The target is a TraR/DksA family transcriptional regulator from Nitrincola.

Target sequence: MVQSVRLSARSNVQEELKQIRQHLLDEKEALLQSSSQLPPSLELEISVCEQALCKCAEGCYGYCDSCGESIELNRLKADPLVRYCLACSSRYKIE

Starting binder sequence: SLKRALDVRAKQMKNVPNKPLADLLIDFFKKAKAAKTEDELEAAGKEFEDRFKAEADAQGLSKDEKGVAKFMLHTYRRMHRLTRDFIRVAAANN

Modelled complex:
């Protein structure tokens, strides 16, 4: 006897993570539109997008770079470029 | 382009819970797109900050909702800084 495969709350989360990944791609593309004189912060924002996309490809997007705990989905939606969970961000005064 | 990046961020913000707060941030992005000077951007930023705080206070956010709001503010600061830097580069070329 085989238990029925059941759709879980994780299937909805995976669809939302796919939407966040698409957002990161769109943001990177928008930032890469060249101009002859680019501010220093532009290169940083592109790099952060690329790092987040690399994490998506490796299957580790949405985990805190400091403590390794997962970051809540609604917080990821509010700041797709976040590297640290709320606790680590507050404790070390980092964003 | 910066304008496209702001549009992309506005679209993403529609997916975040707490529509009243998200709409304030989307409104800031629209004003940032239109700002031509640092003074205009700073005025838009102050208006957003005041309205965001007032709305958050009025809602009486739970701990989890405060966390989401804090991350909305991370996005705000990131885009405000990027917009300001673009304005500064444009001003330096004049």
């Amino acid at each position: 006897m085989v238990q029925s495969v059941r759709l879980s709350a994780r299937s909805n989360v995976q669809e939302e993570l796919k939407q966040i990944r698409q957002h990161l791609l769109d943001e990177k593309e928008a930032l890469l539109q060249s101009s002859s004189q680019l501010p220093p912060s532009l290169e940083l924002e592109i790099s952060v997008c690329e790092q987040a996309l690399c994490k998506c490809a490796e299957g580790c997007y949405g985990y805190c770079d400091s403590c390794g705990e997962s970051i809540e989905l609604n917080r990821l939606k509010a700041d797709p470029l976040v590297r640290y969970c709320l606790a680590c961000s507050s404790r070390y005064k980092i964003e | 382009s910066l304008k496209r990046a702001l549009d992309v961020r506005a679209k993403q913000m529609k997916n975040v819970p707490n529509k009243p707060l998200a709409d304030l941030l989307i409104d800031f992005f629209k004003k940032a797109k239109a700002a031509k000077t640092e003074d205009e951007l700073e005025a838009a930023g102050k208006e957003f900050e005041d309205r965001f705080k007032a709305e958050a206070d009025a809602q009486g956010l739970s701990k989890d909702e405060k966390g989401v709001a804090k991350f909305m503010l991370h996005t705000y600061r990131r885009m405000h800084r990027l917009t300001r830097d673009f304005i500064r580069v444009a001003a330096a070329n004049n």

Every structure and outcome here is a computer model's prediction, and none has been measured.

What does R9->W + V68->I do to the starting binder? The pair is predicted to be very harmful, leaving no reliable bound structure. In the binder's first helix, R9 forms a salt bridge with target E27, while V68 in the fourth helix rests against target N74. Tryptophan cannot replace that charge pairing, a plausible cause, though the larger isoleucine may contribute.

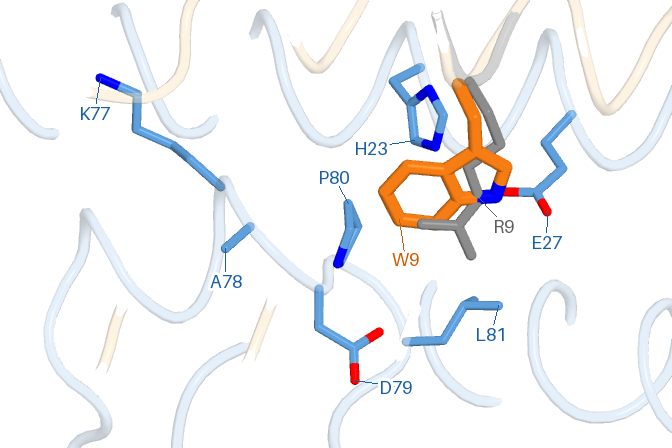
R9->W overlaid on the earlier pose near target H23, E27 and P80, with the old side chain gray, the new one orange and target residues blue. Each close-up shows one of several predicted models, with close polar atoms joined by dashes; some don't hold up in repeat predictions, and the text doesn't count them.

How does D64->H + G67->Y + T75->H fare in the fourth helix? It is predicted to be very harmful, and the model cannot place the binder with confidence. Binder D64 pairs with target R75, G67 grazes target R75 and L86, and binder T75 hydrogen-bonds to the backbone of target A78. Three rings may crowd this face, but their effects cannot be separated.

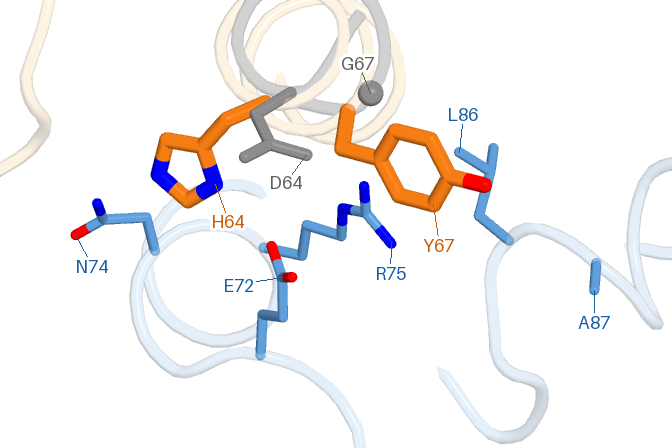
G67->Y + D64->H overlaid on the earlier pose near target E72, R75 and L86.

What comes of F71->M + H74->R in the same helix? The pair is predicted to be helpful and becomes the running best. Binder M71 keeps the phenylalanine's contacts with target R75, D79 and V82, trading L86 for A78 and E95. Where binder H74 only lay against target D79 and E95, arginine forms a salt bridge with D79. Flexible packing and complementary charge may both contribute.

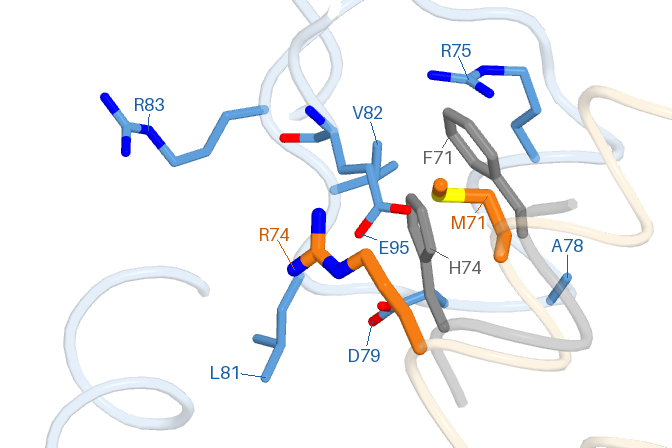
F71->M + H74->R beside target R75, A78, D79, V82 and E95.

With those mutations kept, what about V8->I + K63->L? The prediction is a very harmful change. In the first helix, I8 retains valine's contacts with target D26 and E27 and adds H23. In the fourth, L63 loses the lysine's contact with target L86. That loss is a possible cause, though neither mutation is tested alone.

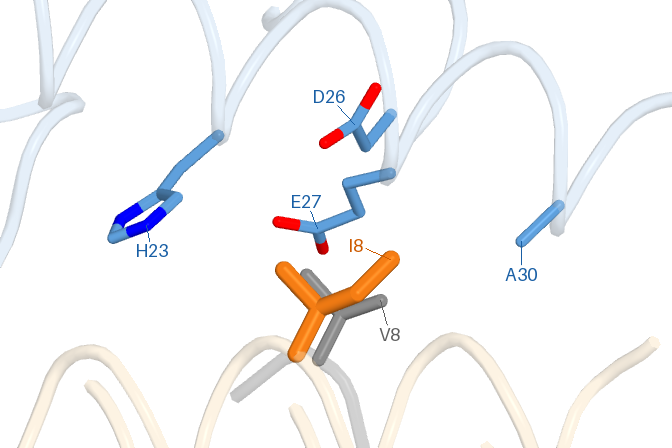
V8->I beside target H23, D26 and E27.

How does F86->K + N93->R work out, late in the fourth helix? This trial is predicted to be very harmful and yields no dependable pose. Binder F86 lies against target S34, P39 and L42, whereas N93 only brushes target Q37. A charge may sit badly on that largely nonpolar patch, although the arginine could share responsibility.

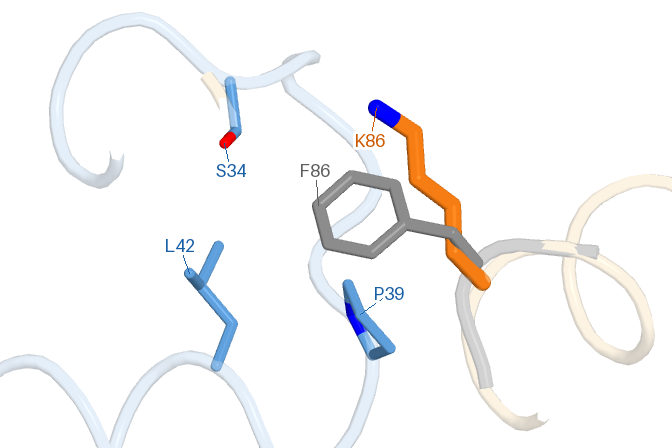
F86->K overlaid on the earlier pose near target S34, P39 and L42.

What happens at the binder's N-terminus with S1->V + L2->V? The model predicts a very harmful effect. Backbone hydrogen bonds from binder S1 to target A30 and Q33 give way to simple packing on Q33 and S34, and position 2 loses its faint touch on S34. Far along the chain, binder F86 loses its contacts too, suggesting a shift in how the binder sits.

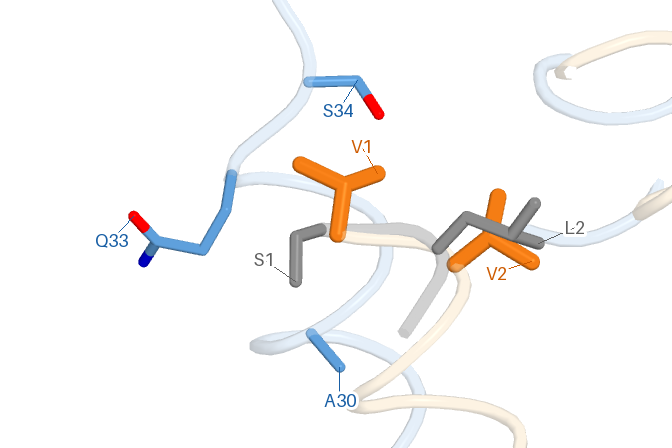
S1->V + L2->V beside target A30, Q33 and S34.

Where does K63->R + D64->G + F86->H lead? The trio is predicted to be harmless, with no gain, so the running best stands. Binder R63 touches target L86 as lysine did, and position 64 still only skims it. Binder H86 makes no lasting contact, so the phenylalanine's packing appears dispensable in this combination.

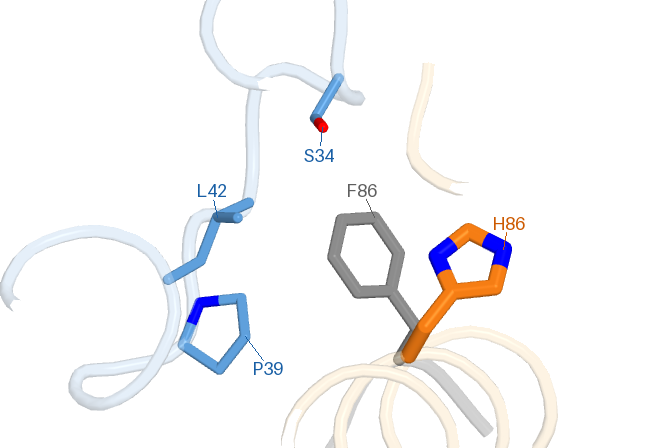
F86->H near target S34, P39 and L42.

What does F86->M do by itself? It is predicted to be helpful and is carried forward. Methionine keeps target P39 and L42 while giving up S34. Elsewhere, binder R9 gains a salt bridge to target E45, and binder R78 packs against that same glutamate. A slimmer, flexible nonpolar side chain may let both helices settle more favorably.

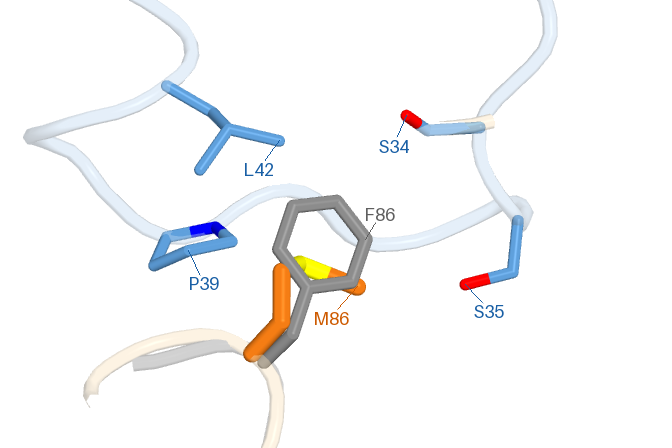
F86->M beside target S34, S35, P39 and L42.

What follows from R9->K + V16->R + R81->F? These are predicted to be very harmful, with no trustworthy complex. Binder R9 bridges target E27 and E45, a span lysine may not manage. Binder V16, in a loop, lies on target K77 and A78, where arginine could meet charge repulsion. Binder R81 hardly reaches target S41. No single cause is isolated.

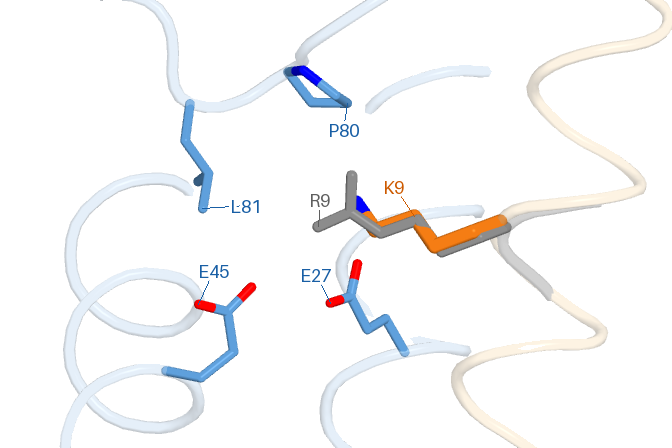
R9->K overlaid on the earlier pose near target E27 and E45.

What is the effect of N15->L + D23->N? A very harmful result is predicted, and the binder's placement becomes uncertain. Binder N15, ending the first helix, lightly touches target H23 and K77, while binder D23 in the second helix has no stable target contact. Such sparse contacts do not explain the result.

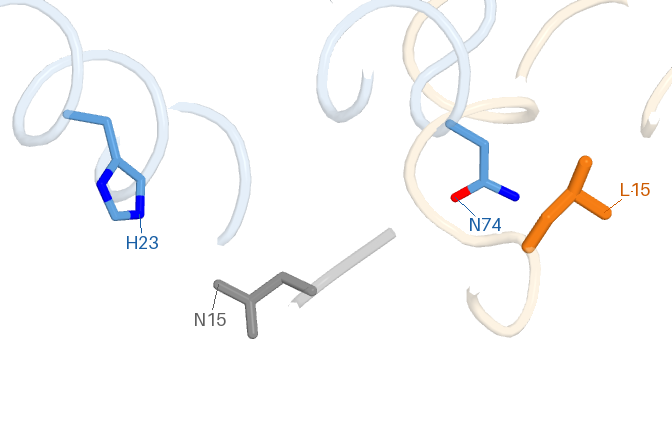
N15->L overlaid on the earlier pose near target H23 and N74.

How does V68->G fare alone? It is predicted to be harmful. Valine packs against target N74, but glycine merely grazes target A78, and neighboring binder G67 loses its backbone hydrogen bond to target R75. Removing the side chain probably costs packing and may loosen the helix, since glycine makes the backbone more flexible.

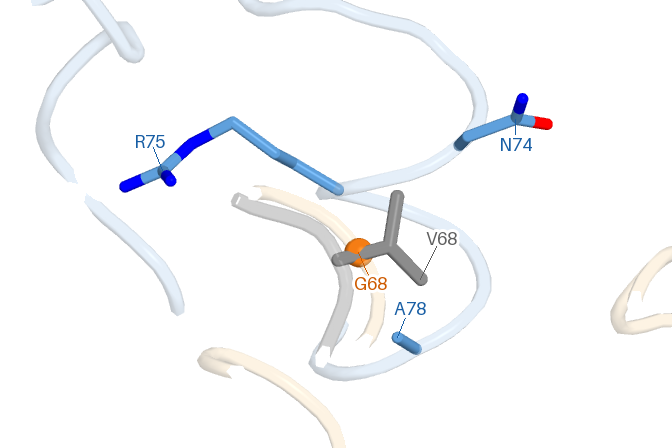
V68->G beside target N74, R75 and A78.

What about the two glutamates of Q12->E + D85->E? Together they are predicted to be harmful. In the first helix, binder E12 keeps target H23 but loses P80 and the hydrogen bond to the K77 backbone, and its negative charge lies near target D26. In the fourth, E85 still bonds to target S41 but leaves P39. Binder R9 also loses target E45. Repulsion at position 12 is a reasonable suspect.

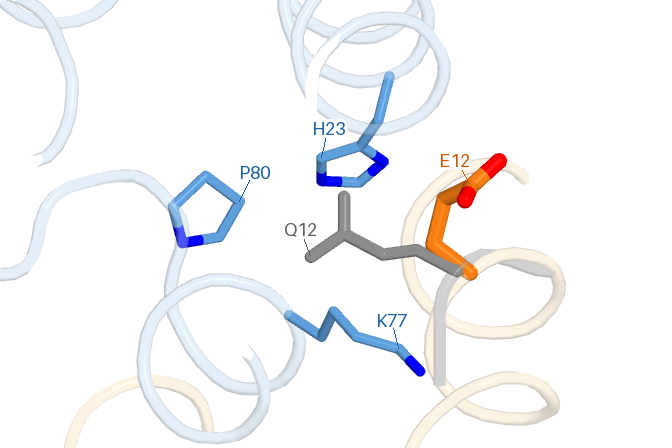
Q12->E beside target H23, K77 and P80.

What does R4->Y + D85->I bring? The prediction is a harmless exchange that leaves the running best in place. Binder Y4 stays on target A30 without arginine's hydrogen bond to Q33. Binder I85 replaces the hydrogen bond to target S41 with packing and loses P39. Neither bond seems essential, although gains elsewhere, including a salt bridge from binder R78 to target E27, may compensate.

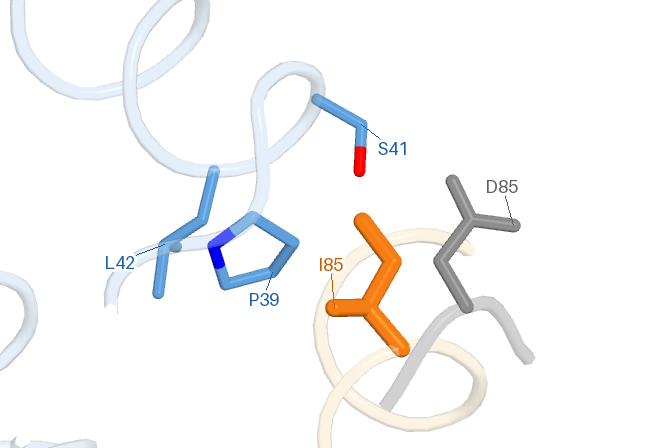
D85->I beside target P39, S41 and L42.

How do the conservative mutations R4->K + V16->I turn out? They are predicted to be harmless, but bring no advance and are not kept. Binder K4 preserves the hydrogen bond to target Q33 while leaving A30, and I16 covers target K77 and A78 as valine does. Similar chemistry appears to do a similar job.

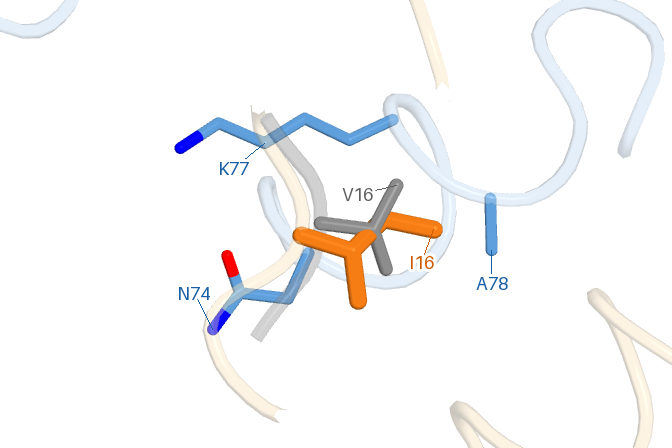
V16->I beside target N74, K77 and A78.

What results from R77->M + L82->F in the fourth helix? The combination is predicted to be very harmful, and no convincing pose emerges. Binder R77 forms a salt bridge with target E95, which methionine cannot supply. Binder L82 nestles against target S41, L42 and E45, where a rigid ring may not fit. Either could account for the outcome.

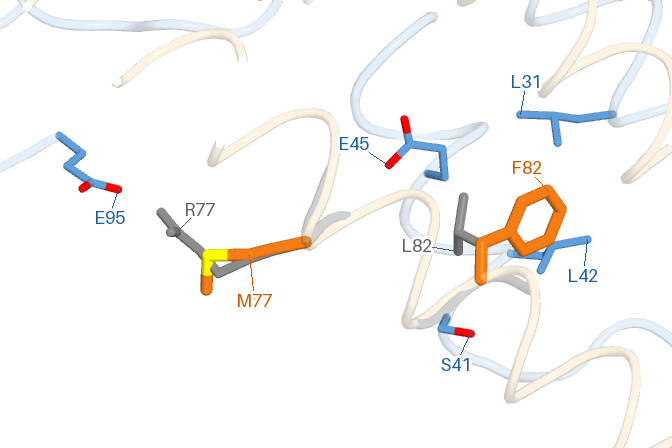
L82->F + R77->M overlaid on the earlier pose near target S41, L42, E45 and E95.

What happens with Q12->M + M86->F? The model predicts a harmful change. Binder M12 packs on target H23 and P80 but lacks glutamine's hydrogen bond to the K77 backbone. Binder F86 regains target S34, while binder R9 loses its bridge to target E45. Since methionine has already outperformed phenylalanine at 86, the reversal may explain some or all of the drop.

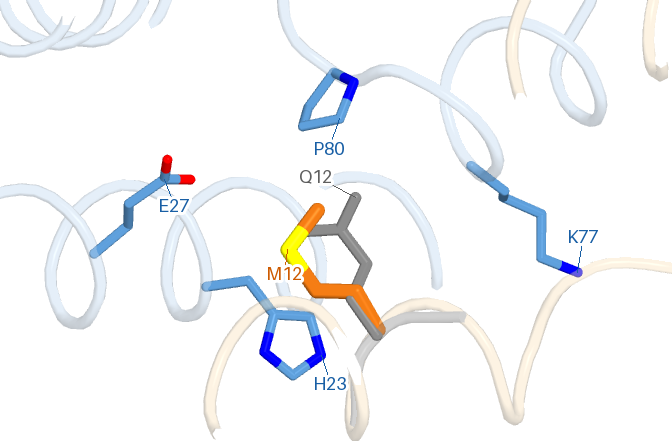
Q12->M beside target H23, K77 and P80.

How does V8->I + M79->S + H80->F perform? It is predicted to be helpful and becomes the running best. Binder I8 again adds target H23 to D26 and E27, and the backbone of binder S1 and L2 gains hydrogen bonds to target S34, though M86 leaves target L42. Binder positions 79 and 80, in the fourth helix, have no persistent target contact before or after, so any effect is probably indirect. Credit cannot be divided, but the result points toward K63->L as the problem in the earlier I8 trial.

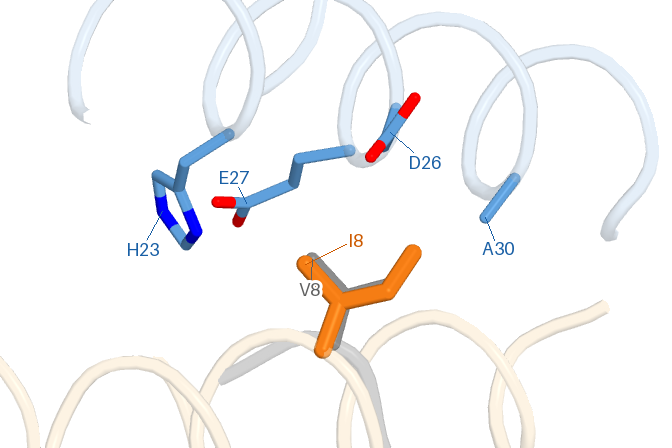
V8->I beside target H23, D26, E27 and A30.

What comes of P17->H + M86->S? The pair is predicted to be very harmful, leaving the binding arrangement unresolved. Binder P17 rests on target N74 and M86 on target S35 and P39. Histidine removes proline's restraint on the loop, and serine offers little nonpolar surface. As H86 was tolerated without lasting contacts, lost packing at 86 may not be the whole explanation.

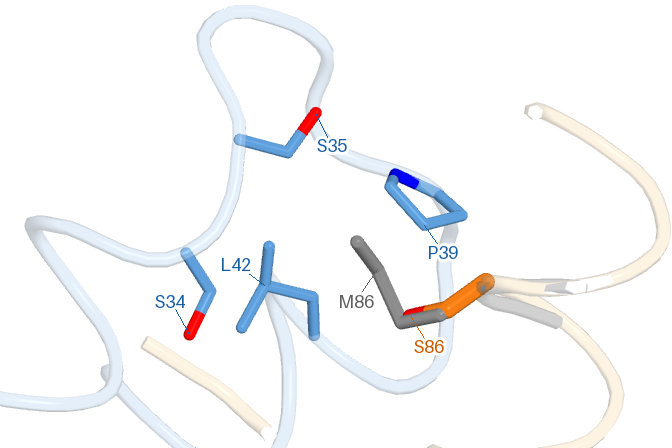
M86->S overlaid on the earlier pose near target S35, P39 and L42.

What does D23->N + L25->A do in the second helix? It is predicted to be harmless and is not adopted. Neither binder position holds a target contact before or after, although binder M13 and N15 lose theirs with target A78 and K77. Tolerance of N23 here suggests that N15->L caused the harm when those two were paired.

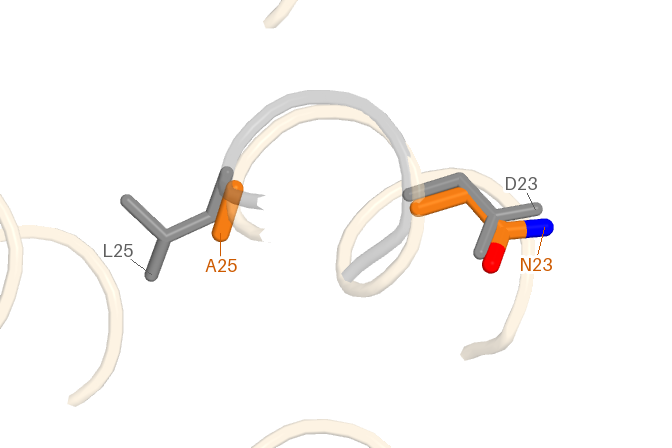
D23->N + L25->A, with no target residue close enough to be drawn.

The best design overall carries V8->I + F71->M + H74->R + M79->S + H80->F + F86->M. It is predicted to bind far better than the starting binder, with a confidently modelled interface.

Final binder sequence: SLKRALDIRAKQMKNVPNKPLADLLIDFFKKAKAAKTEDELEAAGKEFEDRFKAEADAQGLSKDEKGVAKMMLRTYRRSFRLTRDMIRVAAANN

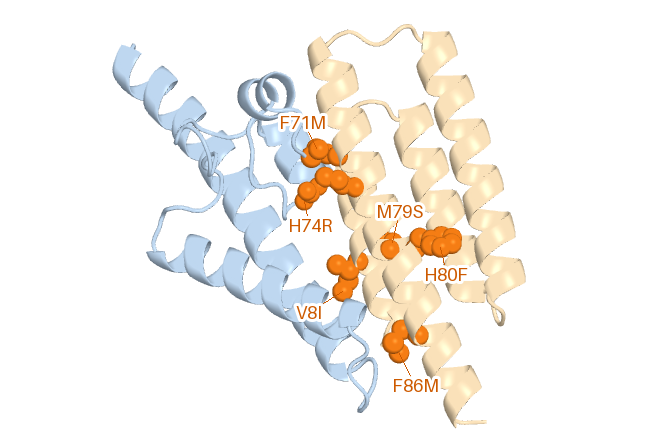
The whole final complex, with the target pale blue, the binder pale orange and side chains that differ from the start as orange spheres.

For this target, the predictions favor a binder whose first and fourth helices present arginines to acidic residues. Binder R9 meets target E27 and E45, R74 meets D79, R77 meets E95, and R78 meets E45 and D79.

Around these charges, they favor medium-sized nonpolar side chains: binder I8 on target H23, D26 and E27, valine or isoleucine at 16 on K77 and A78, V68 on N74, M71 on A78 and V82, L82 on L42, and M86 on P39. Hydrogen bonds from binder S1, Q12, N15 and T75 to the target's backbone are worth preserving, while binder positions 4 and 85 appear more forgiving.

The clearest things to avoid are glycine at binder position 68 and phenylalanine in place of M86, each compared in isolation. Evidence from combined mutations also argues, less firmly, against replacing binder R9 or R77, placing a negative charge at 12, putting leucine at 15 or 63, and introducing bulky rings at 67, 75 or 82.